# Nanobody substitutions against a DUF3892 protein

The target is a DUF3892 domain-containing protein from Pseudomonadota.

Target sequence: MAHPDFYVSAVKYNSDSSHIAKLRVHVVDQITGRFKSDTYRDLTRPEVIEMIEGKKTFITIVKKTDGGWGRGANLEITSVKTDYLKTVRDESTKDNLENLPTF

Starting nanobody, numbered sequentially along the chain: DVQLQESGGGLVQAGGSLRLSCAASGSTRFILVRGWWRQAPGKEREFVARIDMFGGTDLADSVKGRFTISIDSAENTLALQMNRLKPEDTAVYYCFAYDKGSYWGQGTQVTVSS

A model of the two together, with the target as the first chain:
């Protein structure tokens, strides 16, 4: 499996929690699939949307109870009136965007 | 696609400094990682330094404290500042970039005389 370009570890919602305003993003080492958890940027929703449109891939990660990280789901763009981000649904809902910690 | 062109190589005495540059052109907006590898005669190409798009850096142990990697975003140029050069640093230095695959420059010769 190819590694994603980025991991997403946390989100920040807008003031009324209607959508994600920012995402905490880490660059993934393409050889190992690992990342440095304390090295990140908090990117805006529009910035992440632009990167996805540029064919960058994002996968959510969730801190496990044993202190390790579990892989979640790919991000994709969903348009209603305003472009949104969502995870691709998988068999584990713990890996979805709404399950990420906030900052 | 990405095209890379190195410059700044040359001959320098041990203890001296050189600054390598790598100009990137083409589809450079979303390059994840840029860096430098080097190859001495008869040896395999070895990692020197890399910088990711968020400014995170990694350097080979043999060059830590002597080499600094940076990006000039206004000029879309990767730089490698090489200080306190040693004869062992003599090699062809290759710029690389990663975005869905690896892209390499043609190389620039660095020769450090004792």
């Amino acid at each position: 499996m190819a590694h994603p370009d980025f991991y997403v570890s946390a989100v920040k919602y807008n003031s009324d929690s209607s959508h994600i305003a920012k995402l905490r993003v880490h660059v993934v080492d393409q050889i190992t699939g690992r990342f440095k958890s304390d090295t990140y940027r908090d990117l805006t929703r529009p910035e992440v949307i632009e990167m996805i449109e540029g064919k960058k891939t994002f996968i959510t990660i969730v801190k496990k109870t044993d202190g390790g990280w579990g892989r979640g789901a790919n991000l994709e763009i969903t348009s209603v009136k305003t472009d949104y981000l969502k995870t691709v649904r998988d068999e584990s809902t713990k890996d979805n965007l709404e399950n990420l910690p906030t900052f | 696609d990405v095209q890379l062109q190195e410059s700044g190589g040359g001959l320098v005495q041990a203890g001296g400094s050189l600054r390598l540059s790598c100009a990137a052109s083409g589809s450079t907006r979303f390059i994840l990682v840029r860096g430098w590898w080097r190859q001495a005669p008869g040896k395999e190409r070895e990692f020197v330094a890399r910088i990711d798009m968020f400014g995170g850096t990694d350097l080979a142990d043999s060059v830590k404290g002597r080499f600094t990697i940076s990006i000039d975003s206004a000029e879309n140029t990767l730089a490698l500042q090489m200080n306190r050069l040693k004869p062992e640093d003599t090699a062809v230095y290759y710029c690389f970039a990663y975005d869905k695959g690896s892209y390499w420059g043609q190389g620039t010769q660095v020769t450090v005389s004792s």

All structures and outcomes here are predicted, and none rests on a binding measurement.

## 1. What does F30V/F54L do to the starting nanobody?

Result: The variant ranks worse, so the start remains the baseline. Binder F30, in CDR1, rests against target E50, M51 and K56. Binder F54, in CDR2, covers target F6, V25, H26, V27 and R41, with a backbone hydrogen bond to R41. Smaller side chains may fill these sites poorly, but the variant cannot be placed reliably.

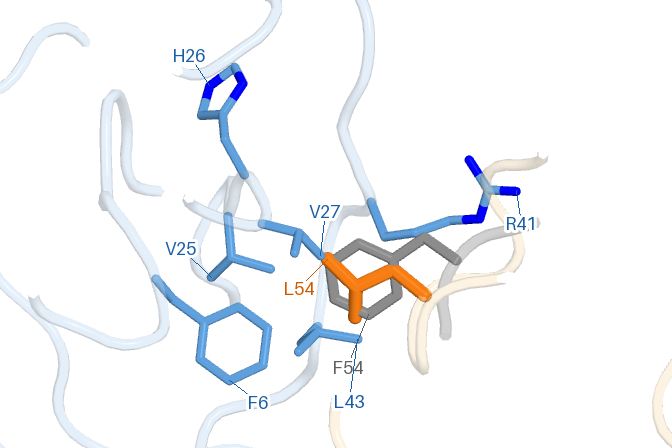
Binder F54L near target F6, V25, V27 and R41, with the old side chain gray, the new one orange and target residues blue. Only one of the repeated predictions is pictured each time, with dashes for its possible hydrogen bonds; the text goes by what most predictions agree on, which may be fewer bonds.

## 2. How does R29S/L32M fare?

Result: The modelled interface deteriorates, and the pair is dropped. In CDR1, R29 forms a salt bridge with target E50, while L32 meets target D5 and F6. The new binding geometry is uncertain, though short, neutral serine cannot reproduce the charge pair.

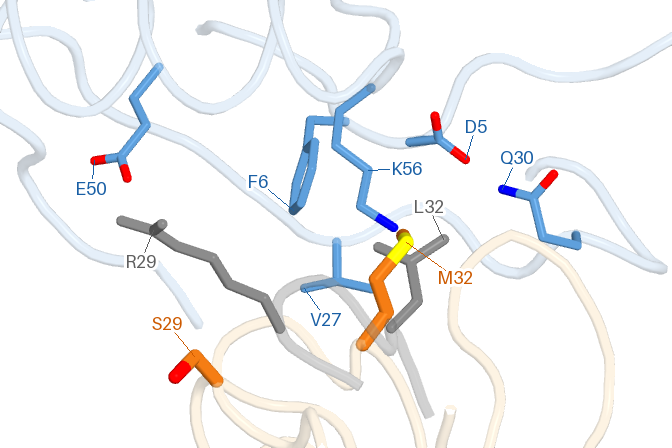
Binder R29S/L32M with target D5, F6 and E50.

## 3. What follows from Y98V/D99Y in CDR3?

Result: These substitutions are expected to reduce affinity and are not kept. Binder Y98 lies against target Q30, and binder D99 pairs with target K56. No dependable pose emerges, so the cost could lie in the lost ring, the lost charge or the added bulk at 99.

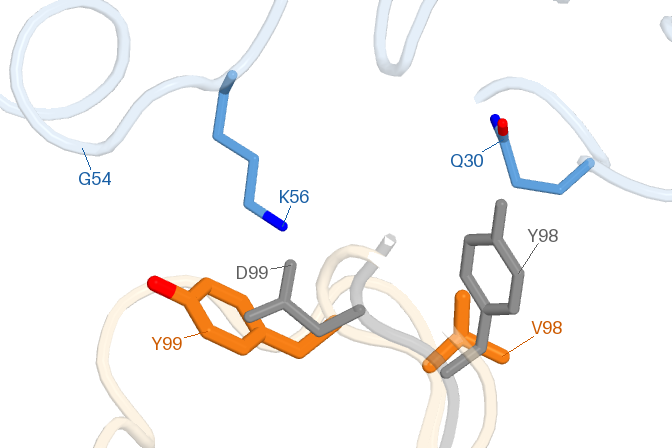
Binder Y98V/D99Y beside target Q30, G54 and K56.

## 4. How does L32G/R50F compare with the baseline?

Result: It ranks worse, and the baseline stands. Glycine removes the CDR1 side chain that touches target D5 and F6. Phenylalanine replaces a CDR2 arginine that only grazes target D29. Lost packing is a plausible cause, but the variant's position is unresolved.

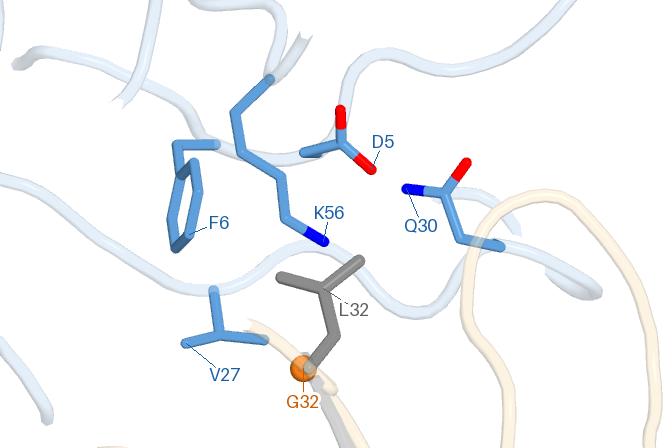
Binder L32G near target D5, F6 and V27.

## 5. What happens with F30L/Y98F?

Result: The ranking is essentially unchanged, so the baseline stays. Binder L30 loses the phenylalanine's contact with target E50 but still meets M51 and K56, with a backbone hydrogen bond to K56. Binder F98 rests on target Q30 as tyrosine does, suggesting that this contact needs no hydroxyl.

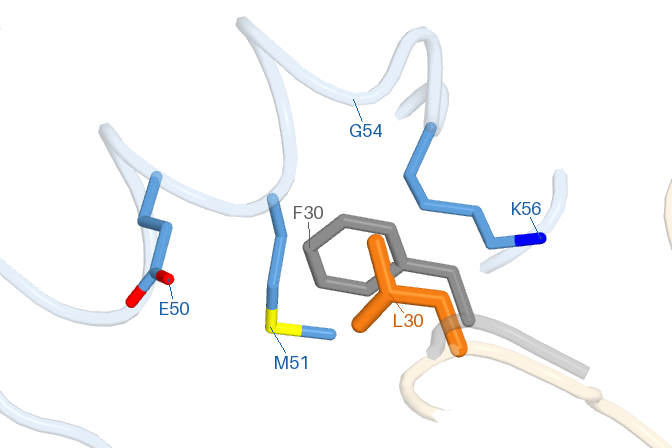
Binder F30L among target E50, M51, G54 and K56.

## 6. What is the effect of R29L/D99Y?

Result: Predicted affinity falls, and the variant is set aside. Binder R29 and D99 form salt bridges with target E50 and K56 respectively, which neutral replacements cannot do. Lost charge pairing is a likely explanation, although the modelled arrangement is too uncertain to confirm it.

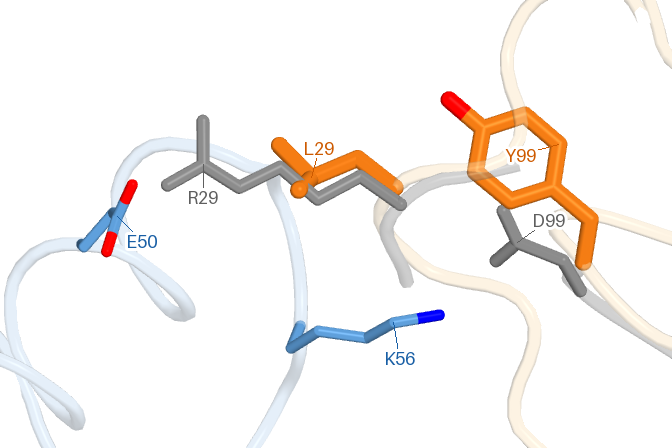
Binder R29L/D99Y, overlaid on the baseline pose, near target E50 and K56.

## 7. Where does Y98F/K100Q rank?

Result: It ranks better and becomes the baseline. Binder F98 preserves the contact with target Q30. Binder K100 lies against target K55, whereas Q100 only brushes G54, K55 and K56. Removing a positive charge near these lysines may ease repulsion, though neither substitution is tested alone.

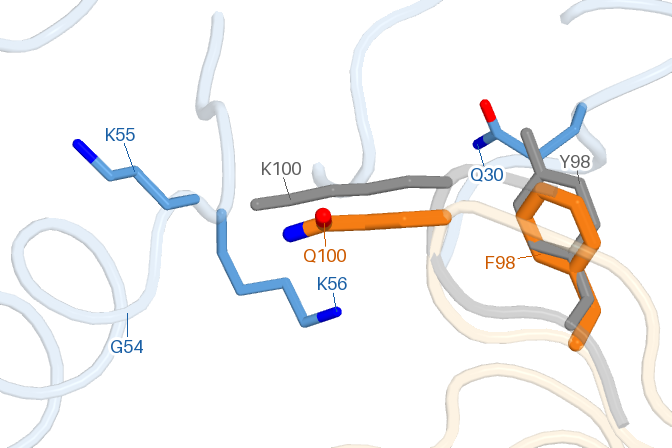
Binder Y98F/K100Q with target Q30, G54, K55 and K56.

## 8. What does D52Y/F98L change?

Result: The modelled interface deteriorates sharply, and neither substitution is retained. In the baseline, CDR2 residue D52 touches target V27, and binder F98 touches target Q30. The variant finds no convincing placement. Tyrosine may crowd its site, or leucine may be a poor replacement for the flat ring at 98.

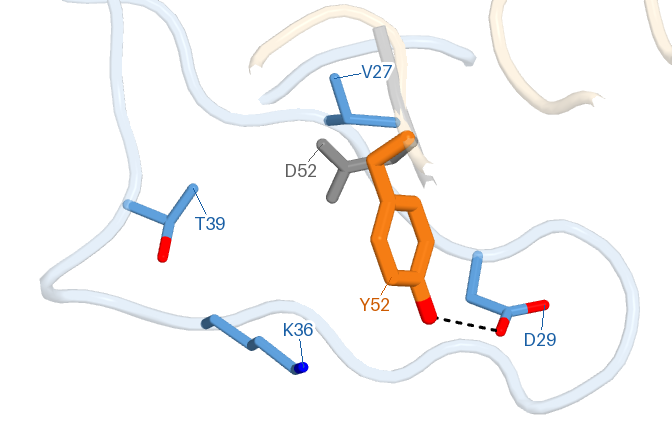
Binder D52Y near target V27, D29, K36 and T39.

## 9. How does CDR2 respond to D52N/G56E?

Result: The variant ranks worse and is discarded. Binder N52 keeps the contact with target V27, and binder E56 leans on target T39, where glycine only skims K36 and T39. Elsewhere, binder F54 loses target Y40, and binder D58 loses its salt bridge with target K36. These losses may outweigh the added packing.

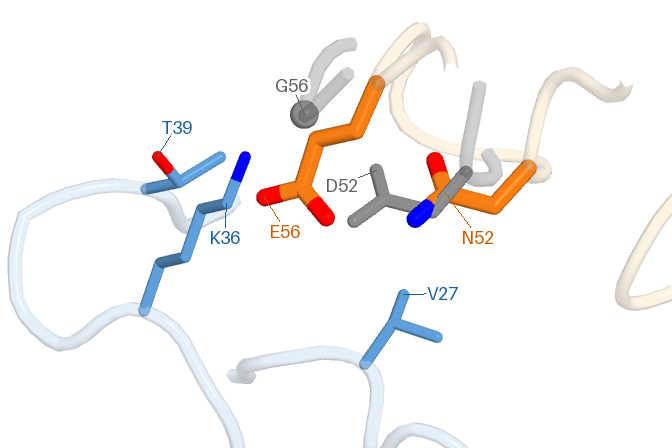
Binder D52N/G56E beside target V27, K36 and T39.

## 10. What comes of F30W/G56W?

Result: The pair is expected to enhance affinity greatly and joins the baseline. Binder W30 retains target E50, M51 and K56, including the backbone hydrogen bond, and adds G54. Unlike glycine, binder W56 settles against target T39 and hydrogen-bonds to the backbone of Y40.

Binder W37, M53 and F54 also gain contacts with target I31, M51 and L43 respectively, while F54 leaves target H26 and Y40. The broad indole rings probably bury more surface, but their contributions cannot be separated.

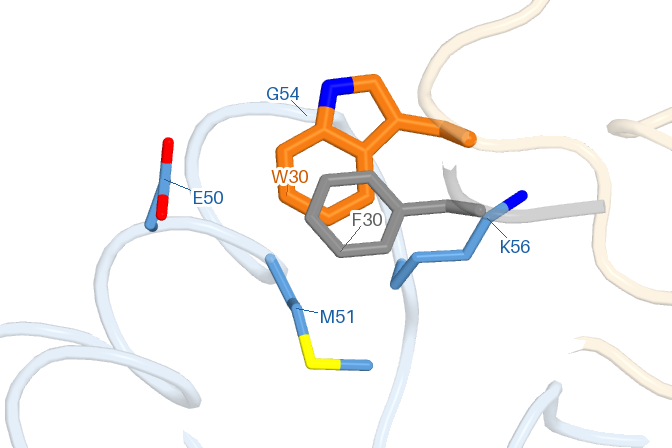
Binder F30W among target E50, M51, G54 and K56.

## 11. How does W30Y/R50Y perform?

Result: It ranks far worse, leaving the baseline in place. Binder W30 spans target E50, M51, G54 and K56, and binder R50 now forms a salt bridge with target D29. The tyrosines shrink one ring and remove one charge, but without a trustworthy pose the cause remains open.

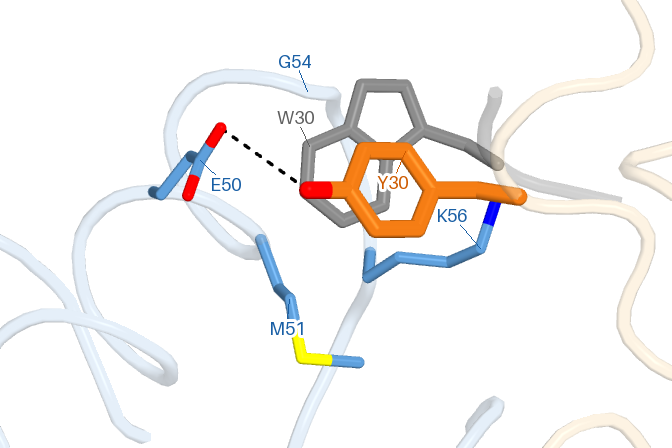
Binder W30Y with target E50, M51, G54 and K56.

## 12. What does R50Q/D58G do?

Result: Predicted affinity stays about level, and the baseline is kept. Binder R50 and D58 lose their salt bridges with target D29 and K36, and neither replacement makes a lasting contact. Binder W56 also loses its hydrogen bond to target Y40. These links may add little overall, as is common for polar contacts that compete with water.

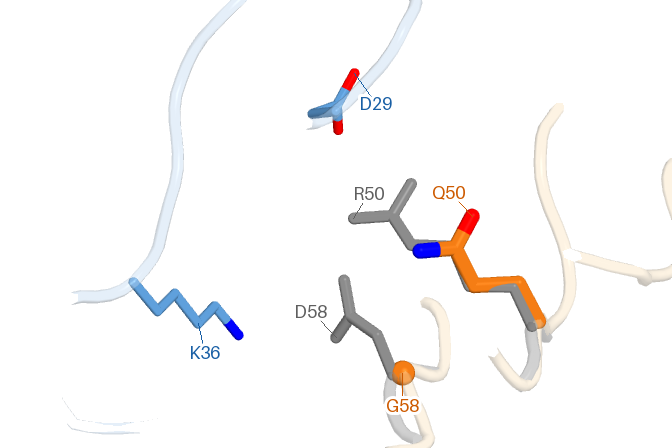
Binder R50Q/D58G near target D29 and K36.

## 13. How does D52Q/G55Y affect the interface?

Result: The modelled interface deteriorates greatly, so the pair is dropped. Local contacts do not explain this, since binder Q52 still meets target V27, and binder Y55, like glycine, hardly reaches target R41.

Farther away, binder W30 loses its packing against target G54 and K56, and binder L32 leaves target V27. Binder R29 and W30 gain target E47, and binder F54 regains target H26.

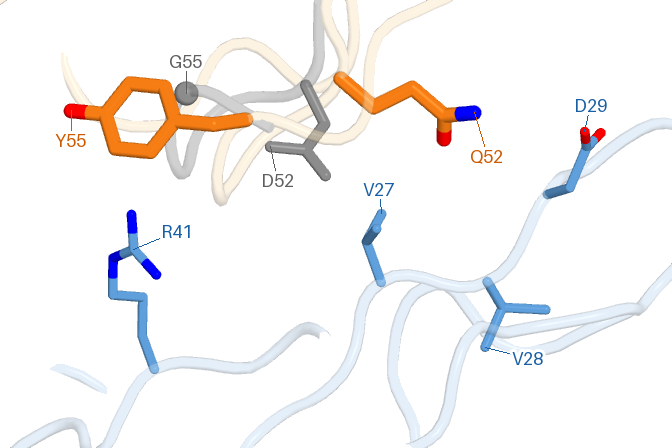
Binder D52Q/G55Y beside target V27, D29 and R41.

## 14. Where does D58E/D99S stand?

Result: It ranks far worse and is not carried forward. In the baseline, binder D58 pairs with target K36 and binder D99 with target K56. The variant's contacts cannot be assigned reliably. Glutamate keeps its charge, and variant 12 tolerates losing D58, so suspicion falls on D99S, although it is not isolated.

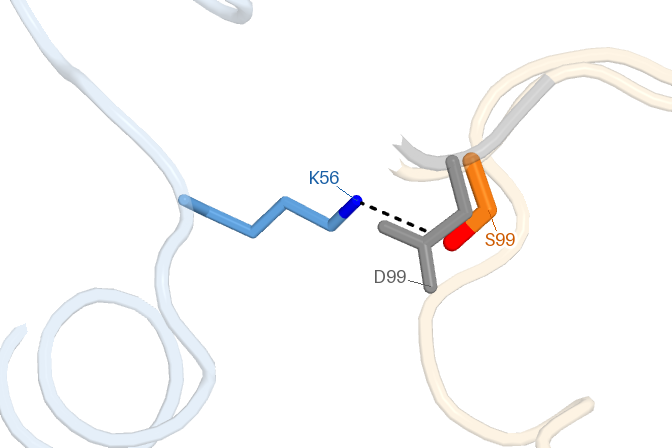
Binder D99S next to target K56.

## 15. What happens with D52L/M53I?

Result: The modelled interface improves, giving a new baseline. Binder L52 keeps the contact with target V27, while binder I53 retains target F6 and trades M51 for V27. Branched hydrocarbon side chains plausibly suit this nonpolar strand surface.

The nanobody also shifts, so the gain may not be purely local. Its R29 adds a salt bridge with target E47, and its W30 packs against target L43 and E47 in place of E50, G54 and K56.

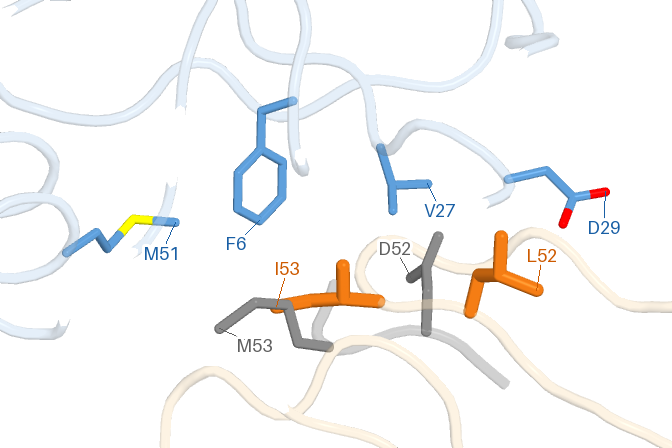
Binder D52L/M53I with target F6, V27, D29 and M51.

## 16. What is the effect of R29F/L52N?

Result: It is expected to reduce affinity substantially, and the baseline holds. Phenylalanine cannot replace the salt bridges from binder R29 to target E47 and E50. Asparagine puts a polar group where binder L52 meets target V27. Either could matter, as the prediction settles on no clear binding mode.

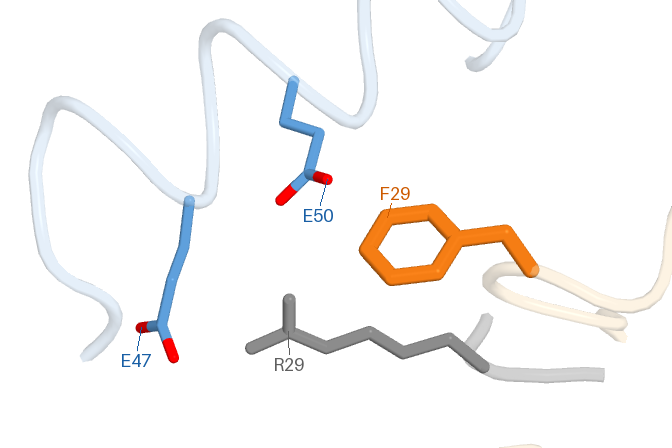
Binder R29F near target E47 and E50.

## 17. How does I53R/F54L fare?

Result: This variant ranks far worse and is set aside. Binder I53 contacts target F6 and V27, while binder F54 covers target F6, V25, R41 and L43. The new pose is uncertain, but a positive charge and a smaller side chain probably match this largely hydrophobic patch poorly.

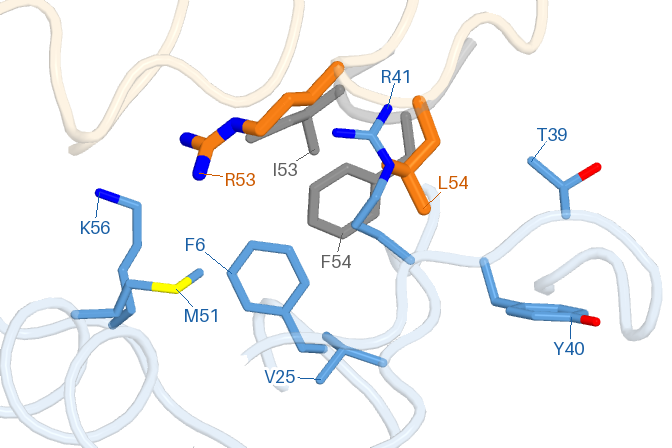
Binder I53R/F54L, overlaid on the baseline pose, near target F6, V25, R41 and M51.

## 18. What follows from R29K/I53G?

Result: The modelled interface deteriorates severely, and the baseline is retained. Binder K29 keeps the salt bridge with target E50 but not E47. Binder G53 loses target F6 and scarcely reaches V27.

Binder W30 also loses its packing on target L43 and hydrogen bond to E50, and binder L52 leaves target V27, although binder F54 gains target H26. The original side chains may help to position their neighbours.

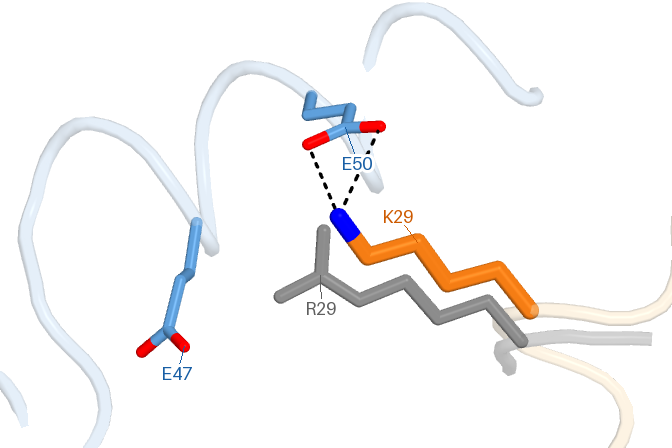
Binder R29K beside target E47 and E50.

## Which design ranks best overall?

Variant 15 does, carrying F30W/D52L/M53I/G56W/Y98F/K100Q. It ranks far better than the start, and its interface is predicted with moderate confidence.

Final sequence: DVQLQESGGGLVQAGGSLRLSCAASGSTRWILVRGWWRQAPGKEREFVARILIFGWTDLADSVKGRFTISIDSAENTLALQMNRLKPEDTAVYYCFAFDQGSYWGQGTQVTVSS

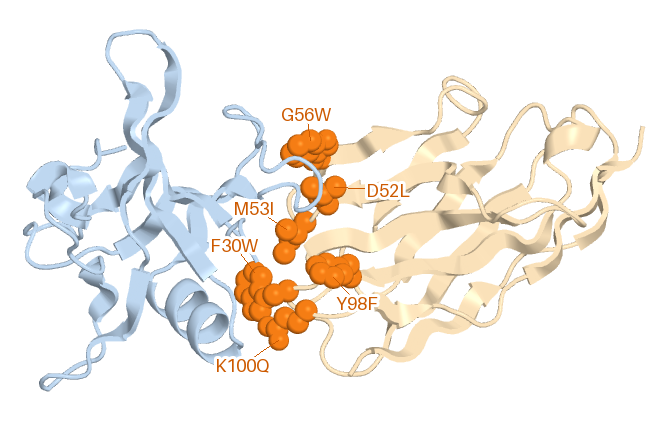
The final complex, with the target pale blue, the binder pale orange and side chains that differ from the start as orange spheres.

## What does this target want from a binder?

The predictions favor a hydrophobic centre flanked by complementary charges, though paired substitutions make each position's role an inference. In CDR2, aliphatic L52 and I53 and aromatic F54 together cover target F6, V25, V27 and L43. Large rings are favored on either side. Binder W30 lies against target L43, E47 and M51, and binder W56 ends up against target D29, R34, F35 and K36.

Around this centre, the models favor binder R29 facing target E47 and E50, and acidic binder D99 facing target K56. They also favor a ring at binder position 98 and neutral Q100, which hydrogen-bonds to the backbone of target G54. The salt bridges from binder R50 and D58 appear dispensable.

The predictions argue against removing the binder's charges at 29 and 99, shrinking L32 or F54, placing tyrosine or a polar amide at 52, and putting arginine or glycine at 53.